Student: The target is a PD-(D/E)XK nuclease superfamily protein from Halanaerobium: MTEAEMVKICYDKFKVNNNYKNIIREVPFLSRSIDMVLVTHKNEIVSIEFKLKNWKQAIKQALDHKNGADRAYICMPEPPTGFNKLFIEELKERGIGLIEFNPADDAINFIIEAEKNDNRWFPNINSLKDIVNRIANKKIFAI

The starting binder is a nanobody: EVQLVESGGGLVQAGGSLRLSCVASGITGDLEYMAWYRQPPGNERDWVATIYGDNLLYADSVKGRFTVSRDNAKNTLYLQMNSLEPEDTATYYCWDLIEEIWGQGTLVTVSS

The two are predicted to dock like this:
């Protein structure tokens, strides 16, 4: 299973349930692309970084997301030996959430709730919220 | 249905230049929300640049060397790549942020 395949499976599952106002992939932010952004019905911006194994890189990327997102998650399959203890400790210390992907049945489970990020600051023009809102509005009018 | 076809890849020496094209076909392609990505051999796809509305965003690794432009009359997105380095070797893809489709890719090889 590739990272791209996991992203597609999760995207399709998030679209089926009615928990999100918008779901957008490949959102540009801060010299990188965010794999997936969920917009809740309360207009919270939730970022998700997907990784198969490299949890250290995933945390680095999710920390960048916190500059613009209300909540930041990492989505990973659980290793056979369970998630690394240091990984779990870093997530909790930094307020980053964890979504477990189960490749056997494609189940998605929120294991650690992300903390709401109250300290972000970003100019309106290139803020993640602005970028997300422009893309979301354009998709609505393209129908 | 929107379809994206990249072209312009090839072999170039370090320090050289290439211009990639991404031709969009479909119902309405004003190219307001488009991106370039690249996939180095044996690696995951990396973001290169995005147009969203009137804004242009670039990855730090290409800033100052690569320029994105568009010609809406030709439904074509361009990536002008200057001062190419061996690390720029990759298959380059365009992405439509609205239709959520990828092109087929064009290979760029930068030799030392």
């Amino acid at each position: 299973m590739t990272e791209a395949e996991m992203v597609k499976i999760c995207y399709d599952k998030f679209k089926v349930n009615n928990n999100y106002k918008n779901i957008i992939r490949e959102v540009p932010f801060l010299s990188r692309s965010i794999d997936m952004v969920l917009v809740t019905h309360k207009n919270e911006i939730v970022s998700i970084e997907f990784k198969l194994k490299n949890w250290k890189q995933a945390i680095k990327q999710a920390l960048d997301h916190k500059n613009g997102a209300d909540r930041a998650y990492i989505c990973m399959p659980e290793p056979p030996t369970g998630f690394n203890k240091l990984f779990i400790e870093e997530l909790k210390e930094r307020g980053i959430g964890l979504i477990e992907f189960n490749p056997a049945d494609d189940a998605i489970n929120f294991i650690i709730e992300a903390e709401k990020n109250d300290n972000r600051w970003f100019p309106n023009i290139n803020s993640l919220k602005d970028i997300v809102n422009r893309i979301a509005n354009k998709k609505i009018f393209a129908i | 249905e929107v379809q994206l076809v990249e072209s312009g890849g090839g072999l170039v020496q370090a320090g050289g230049s290439l211009r990639l094209s991404c031709v969009a076909s479909g119902i309405t392609g004003d190219l307001e929300y488009m991106a370039w990505y690249r996939q180095p051999p044996g690696n995951e796809r990396d973001w290169v640049a995005t147009i969203y509305g009137d804004n242009l965003l670039y990855a730090d690794s290409v800033k100052g060397r690569f320029t994105v432009s568009r010609d809406n009359a030709k439904n074509t997105l361009y990536l002008q790549m200057n001062s190419l380095e061996p690390e720029d070797t990759a298959t380059y893809y365009c992405w439509d942020l609205i239709e959520e489709i990828w092109g087929q890719g064009t290979l760029v090889t930068v030799s030392s």

Where do they meet?

Tutor: Numbering each chain sequentially, without an antibody scheme, the binder's framework residues Tyr37 and Trp47 cover the target's Glu26, Pro28 and Ser31 to Ser33. Its CDR loops reach a helical surface bearing Ile131, Arg134, Ile135, Lys138 and Lys139. All structures here, and the effect of every change, are computed rather than measured.

Student: Does leucine in place of the binder's Asp30 bring stronger binding than the starting sequence has?

Tutor: No, predicted binding is about the same. This CDR1 aspartate forms a salt bridge with target Lys138, while leucine finds no lasting partner, so that bridge seems dispensable. The parent sequence stays, as only improvements are carried forward.

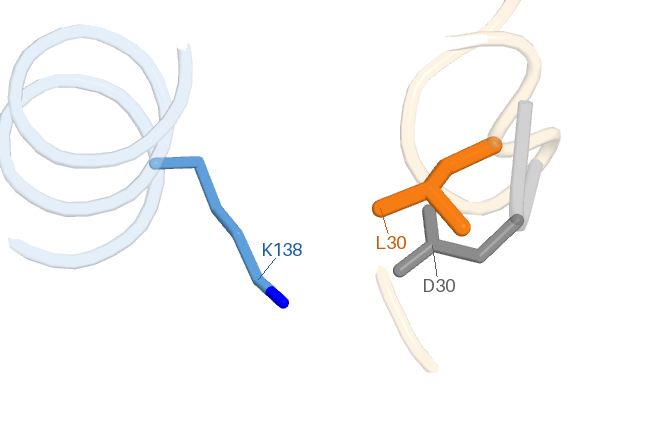
Leucine in place of Asp30 near target Lys138, with the old side chain gray, the new one orange and target residues blue. The close-ups each come from a single predicted structure, whose polar contacts are dashed; a bond that most other predictions lack is treated as absent in the text.

Student: With methionine in place of Leu97, how does the mutant compare with the parent sequence?

Tutor: It is predicted to bind worse. In CDR3, Leu97 rests against target Ile135, but the mutant has no reliably modelled position. Perhaps flexible methionine fits there less snugly than branched leucine.

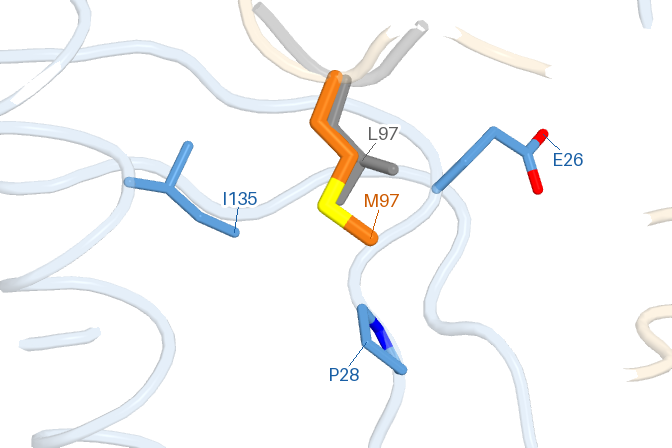
Methionine in place of Leu97, with target Glu26, Pro28 and Ile135.

Student: True or false: arginine in place of Tyr52 alters binding very little.

Tutor: False; predicted binding deteriorates sharply. This CDR2 tyrosine lies against target Ile131 and Arg134. The mutant cannot be placed with confidence, but a long, positive side chain may be unwelcome beside Arg134.

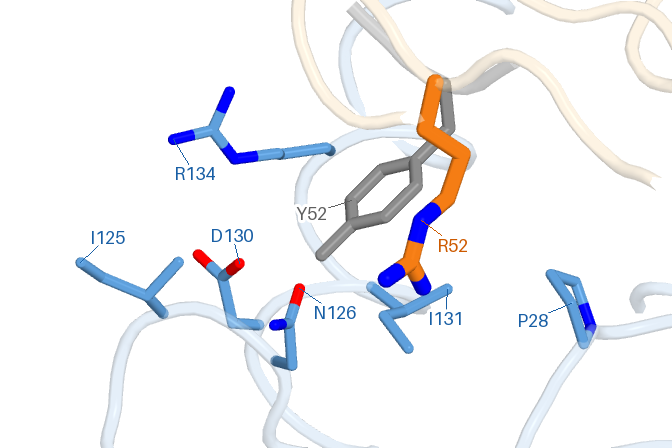
Arginine in place of Tyr52, laid onto the parent sequence's pose, with target Asp130, Ile131 and Arg134.

Student: Does lysine in place of Tyr52 reduce the binder's hold?

Tutor: Yes, the expected hold is greatly reduced. Again no dependable arrangement emerges. Lysine shares arginine's charge, which supports the idea that the spot by target Ile131 and Arg134 disfavors a cation.

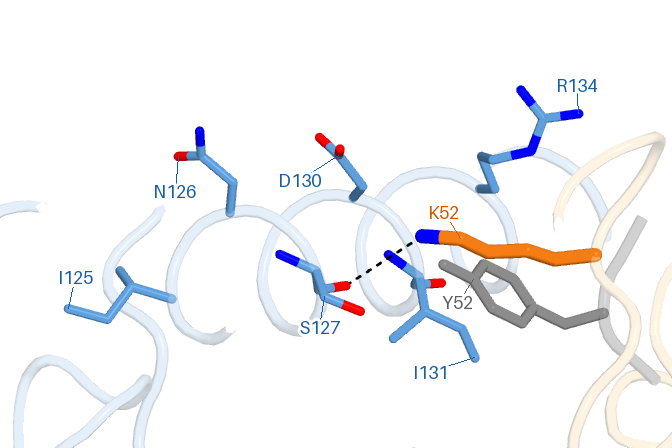
Lysine in place of Tyr52, with target Asp130, Ile131 and Arg134.

Student: Does tyrosine in place of Thr50 leave binding intact?

Tutor: No, it impairs predicted binding. This small CDR2 residue sits against target Pro28. The mutant's contacts are uncertain, though a ring may need more room than is available.

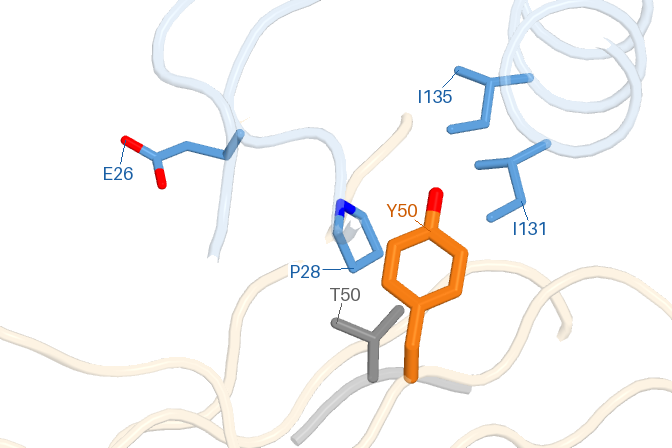
Tyrosine in place of Thr50, with target Glu26, Pro28, Ile131 and Ile135.

Student: With tryptophan in place of Leu97, does the binder attach better?

Tutor: No, it is modelled to attach about as before. Tryptophan still meets target Ile135, adds Glu26 and Pro28, and hydrogen-bonds to the backbone of Arg25 and Glu26. Elsewhere, binder Asp46 pairs with target Arg32, but binder Tyr37 loses its hydrogen bonds to target Glu26 and Ser33. Gains and losses may cancel.

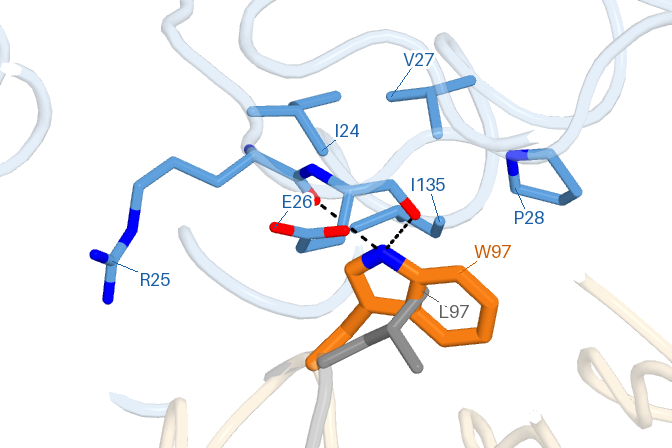
Tryptophan in place of Leu97, with target Arg25, Glu26, Pro28 and Ile135.

Student: Does tryptophan in place of Tyr52 strengthen binding?

Tutor: No, computed binding weakens. How this mutant sits is unclear; its larger ring may be too bulky where tyrosine meets target Ile131 and Arg134.

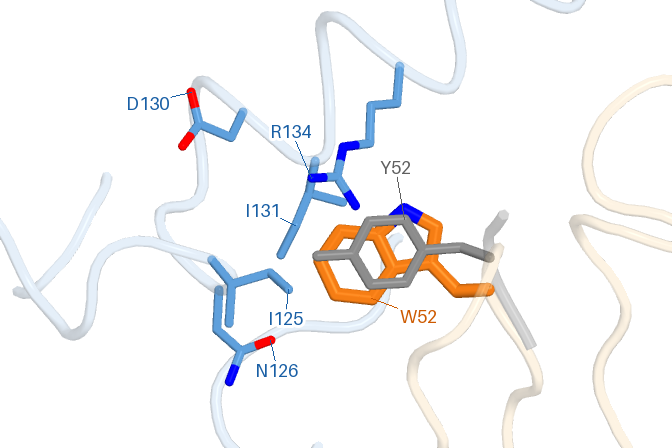
Tryptophan in place of Tyr52, with target Asp130, Ile131 and Arg134.

Student: How does the binder fare with alanine in place of Leu97?

Tutor: It is predicted to bind far worse. No trustworthy complex emerges, but a lone methyl group probably cannot reach target Ile135 as leucine does.

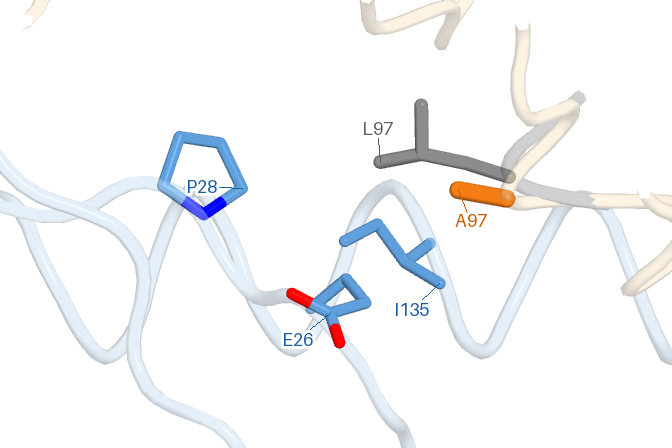
Alanine in place of Leu97, with target Glu26, Pro28 and Ile135.

Student: True or false: arginine in place of Asn55 makes little difference.

Tutor: False; predicted binding improves. The CDR2 asparagine only grazes target Asn126 and Arg134. Arginine forms a salt bridge with target Asp130, apparently outweighing the like charge of Arg134 nearby. New salt bridges also join binder Asp54 to target Arg134 and binder Glu44 to target Lys51. This mutant becomes the parent sequence.

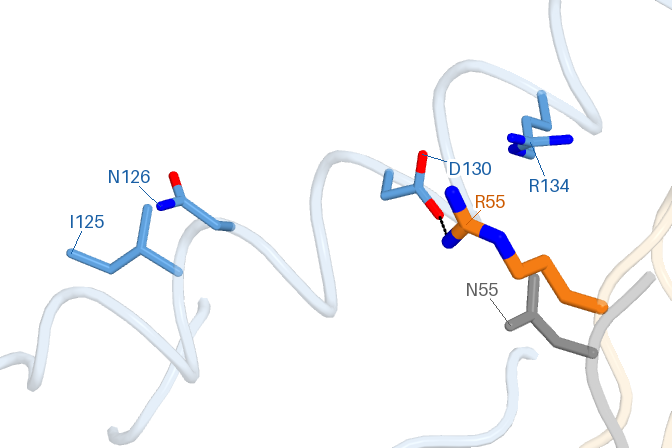
Arginine in place of Asn55, with target Asn126, Asp130 and Arg134.

Student: Does tryptophan in place of Glu32 loosen the hold of this new parent sequence?

Tutor: Yes, the predicted hold is much weaker. The CDR1 glutamate's salt bridge to target Lys138 disappears, and tryptophan makes no consistent contact. Binder Asp60 also loses a backbone hydrogen bond to target Ser31. Trading a complementary charge for unused bulk may be the cost.

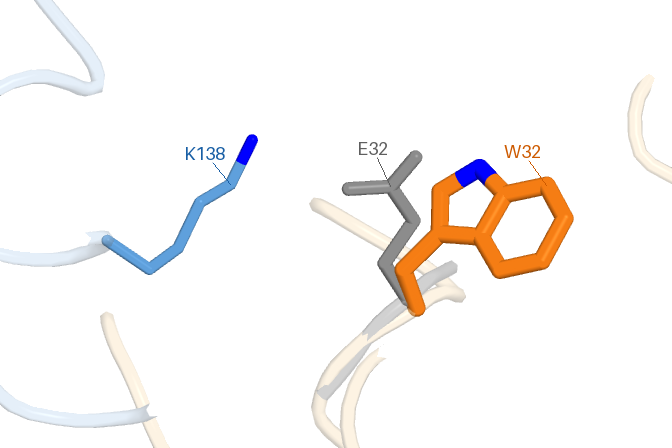
Tryptophan in place of Glu32, with target Lys138.

Student: With Arg55 present, does tyrosine in place of Thr50 leave binding intact?

Tutor: No, it severely impairs modelled binding. Threonine still touches target Pro28 in the parent sequence, and the mutant's placement is again unresolved. Crowding remains a plausible reason.

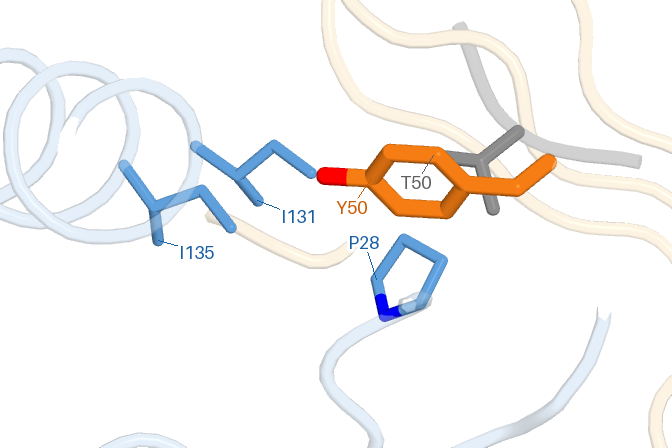
Tyrosine in place of Thr50, with target Pro28, Ile131 and Ile135.

Student: Does the binder attach better with threonine in place of Leu97?

Tutor: No, it is expected to attach far less well. Its contacts cannot be read reliably, but threonine, shorter and more polar than leucine, probably covers target Ile135 poorly.

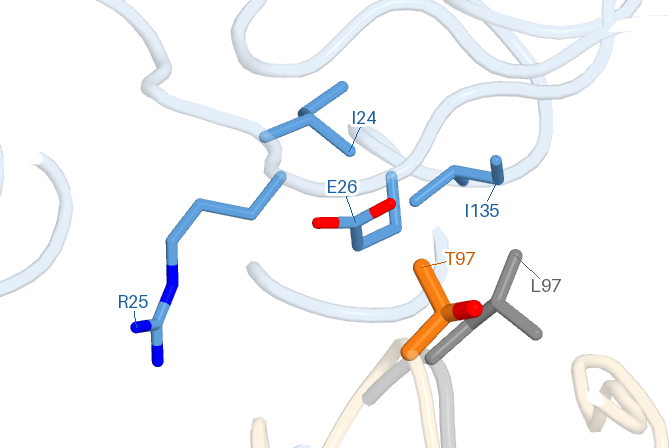
Threonine in place of Leu97, with target Arg25, Glu26 and Ile135.

Student: Does tyrosine in place of Leu97 give stronger binding?

Tutor: Yes, stronger binding is predicted. Tyrosine keeps the contact with target Ile135, lies against Glu26 and hydrogen-bonds to its backbone. Binder Asp60 also gains a hydrogen bond to target Ser31. Tyrosine seems to span both surfaces without the cost to binder Tyr37 seen with tryptophan, although that mutant lacks Arg55. Tyr97 joins the parent sequence.

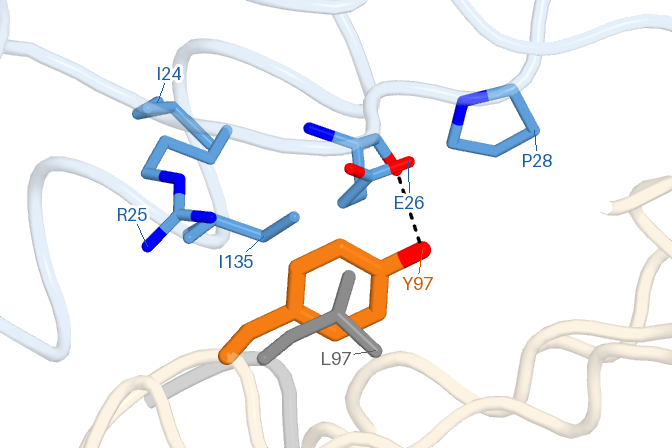
Tyrosine in place of Leu97, with target Glu26, Pro28 and Ile135.

Student: With threonine in place of Asp54, how does the binder compare?

Tutor: It is computed to bind comparably. This CDR2 aspartate pairs with target Arg134, whereas threonine has no stable contact, suggesting the bridge adds little overall. Asp54 stays.

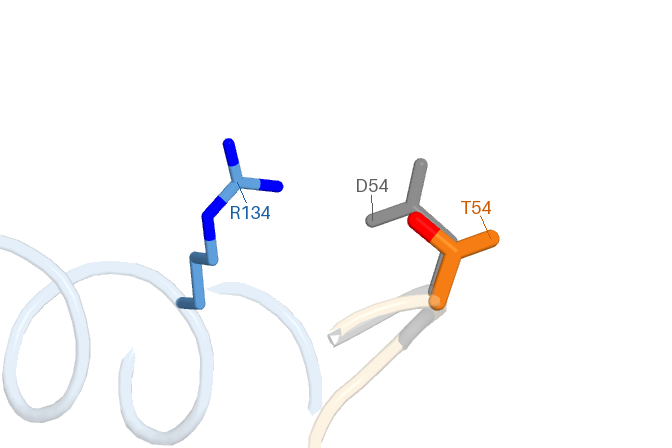
Threonine in place of Asp54, with target Arg134.

Student: True or false: leucine in place of Ile98 hardly affects binding.

Tutor: False; predicted binding deteriorates. Both side chains at this CDR3 position lean on target Lys138 and Lys139, and binder Tyr52 and Leu57 even gain contacts with target Asn126. The contacts do not explain the decline.

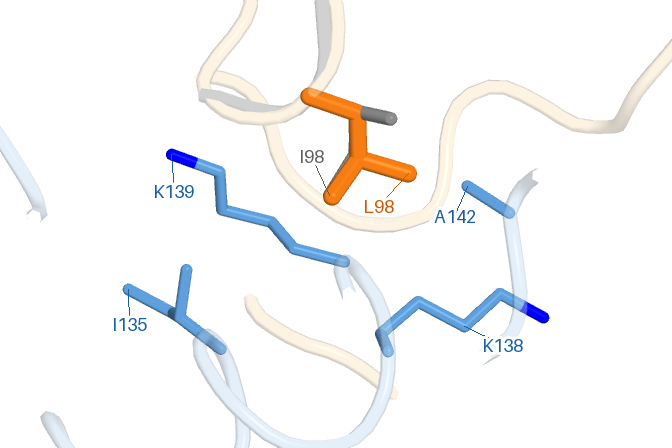
Leucine in place of Ile98, with target Ile135, Lys138 and Lys139.

Student: Does valine in place of Tyr52 reduce the hold?

Tutor: No, the predicted hold becomes firmer. In the parent sequence, tyrosine hydrogen-bonds to target Asp130 and touches Ile131 and Arg134. Valine nestles against Arg134 and Ile135, with a backbone hydrogen bond to Arg134. A compact, nonpolar residue may let the loop settle better than arginine, lysine or tryptophan would. Binder Arg55 is no longer close to Arg134's like charge.

Binder Glu32 loses its bridge to target Lys138, so that loss alone may not explain the result with tryptophan at 32. Val52 is kept.

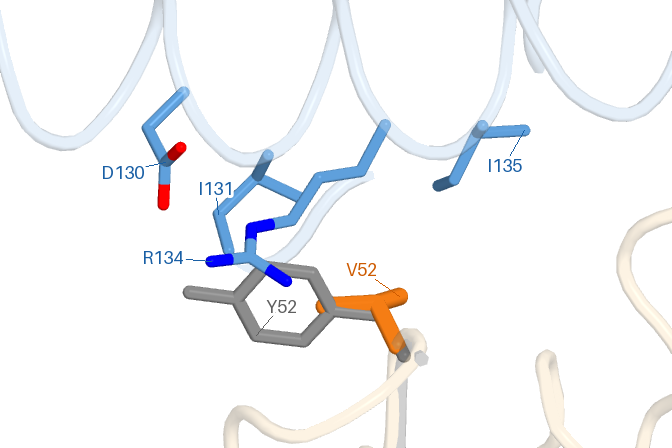
Valine in place of Tyr52, with target Asp130, Ile131, Arg134 and Ile135.

Student: Which sequence is best overall?

Tutor: The one carrying Val52, Arg55 and Tyr97. It is predicted to bind far better than the start, with moderate confidence in the modelled interface: EVQLVESGGGLVQAGGSLRLSCVASGITGDLEYMAWYRQPPGNERDWVATIVGDRLLYADSVKGRFTVSRDNAKNTLYLQMNSLEPEDTATYYCWDYIEEIWGQGTLVTVSS

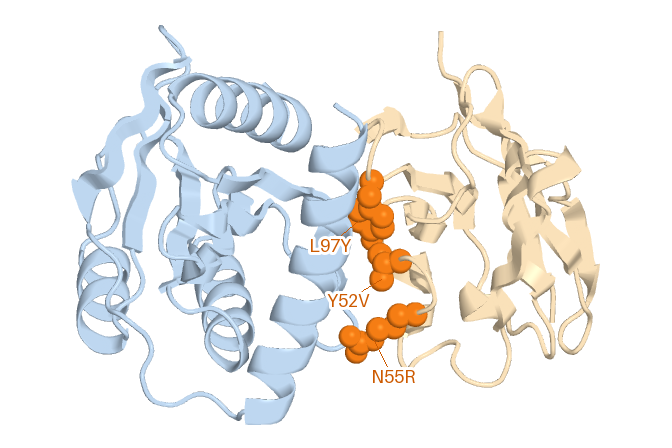
The final complex, with the target pale blue, the binder pale orange and the side chains that differ from the start as orange spheres.

Student: What does this target want from a binder?

Tutor: The predictions favor tyrosine at binder position 97, linking target Ile135 to the Glu26 backbone; compact valine at 52, against target Arg134 and Ile135; and arginine at 55, reaching target Asp130. They also favor keeping small Thr50 against target Pro28, Ile98 against target Lys138, and glutamate over tryptophan at 32.

The binder's Tyr33, Tyr37, Trp47, Trp95 and Trp102 provide aromatic packing, while its Asp60 and Glu100 add polar bonds, though no mutant tests these. The salt bridges from binder Asp30 and Asp54 each appear expendable.

The predictions disfavor positive charge or extra bulk at 52, tyrosine at 50, leucine at 98, and small side chains or methionine at 97. Extra contacts alone do not ensure better predicted binding; side-chain size and charge apparently have to suit each spot.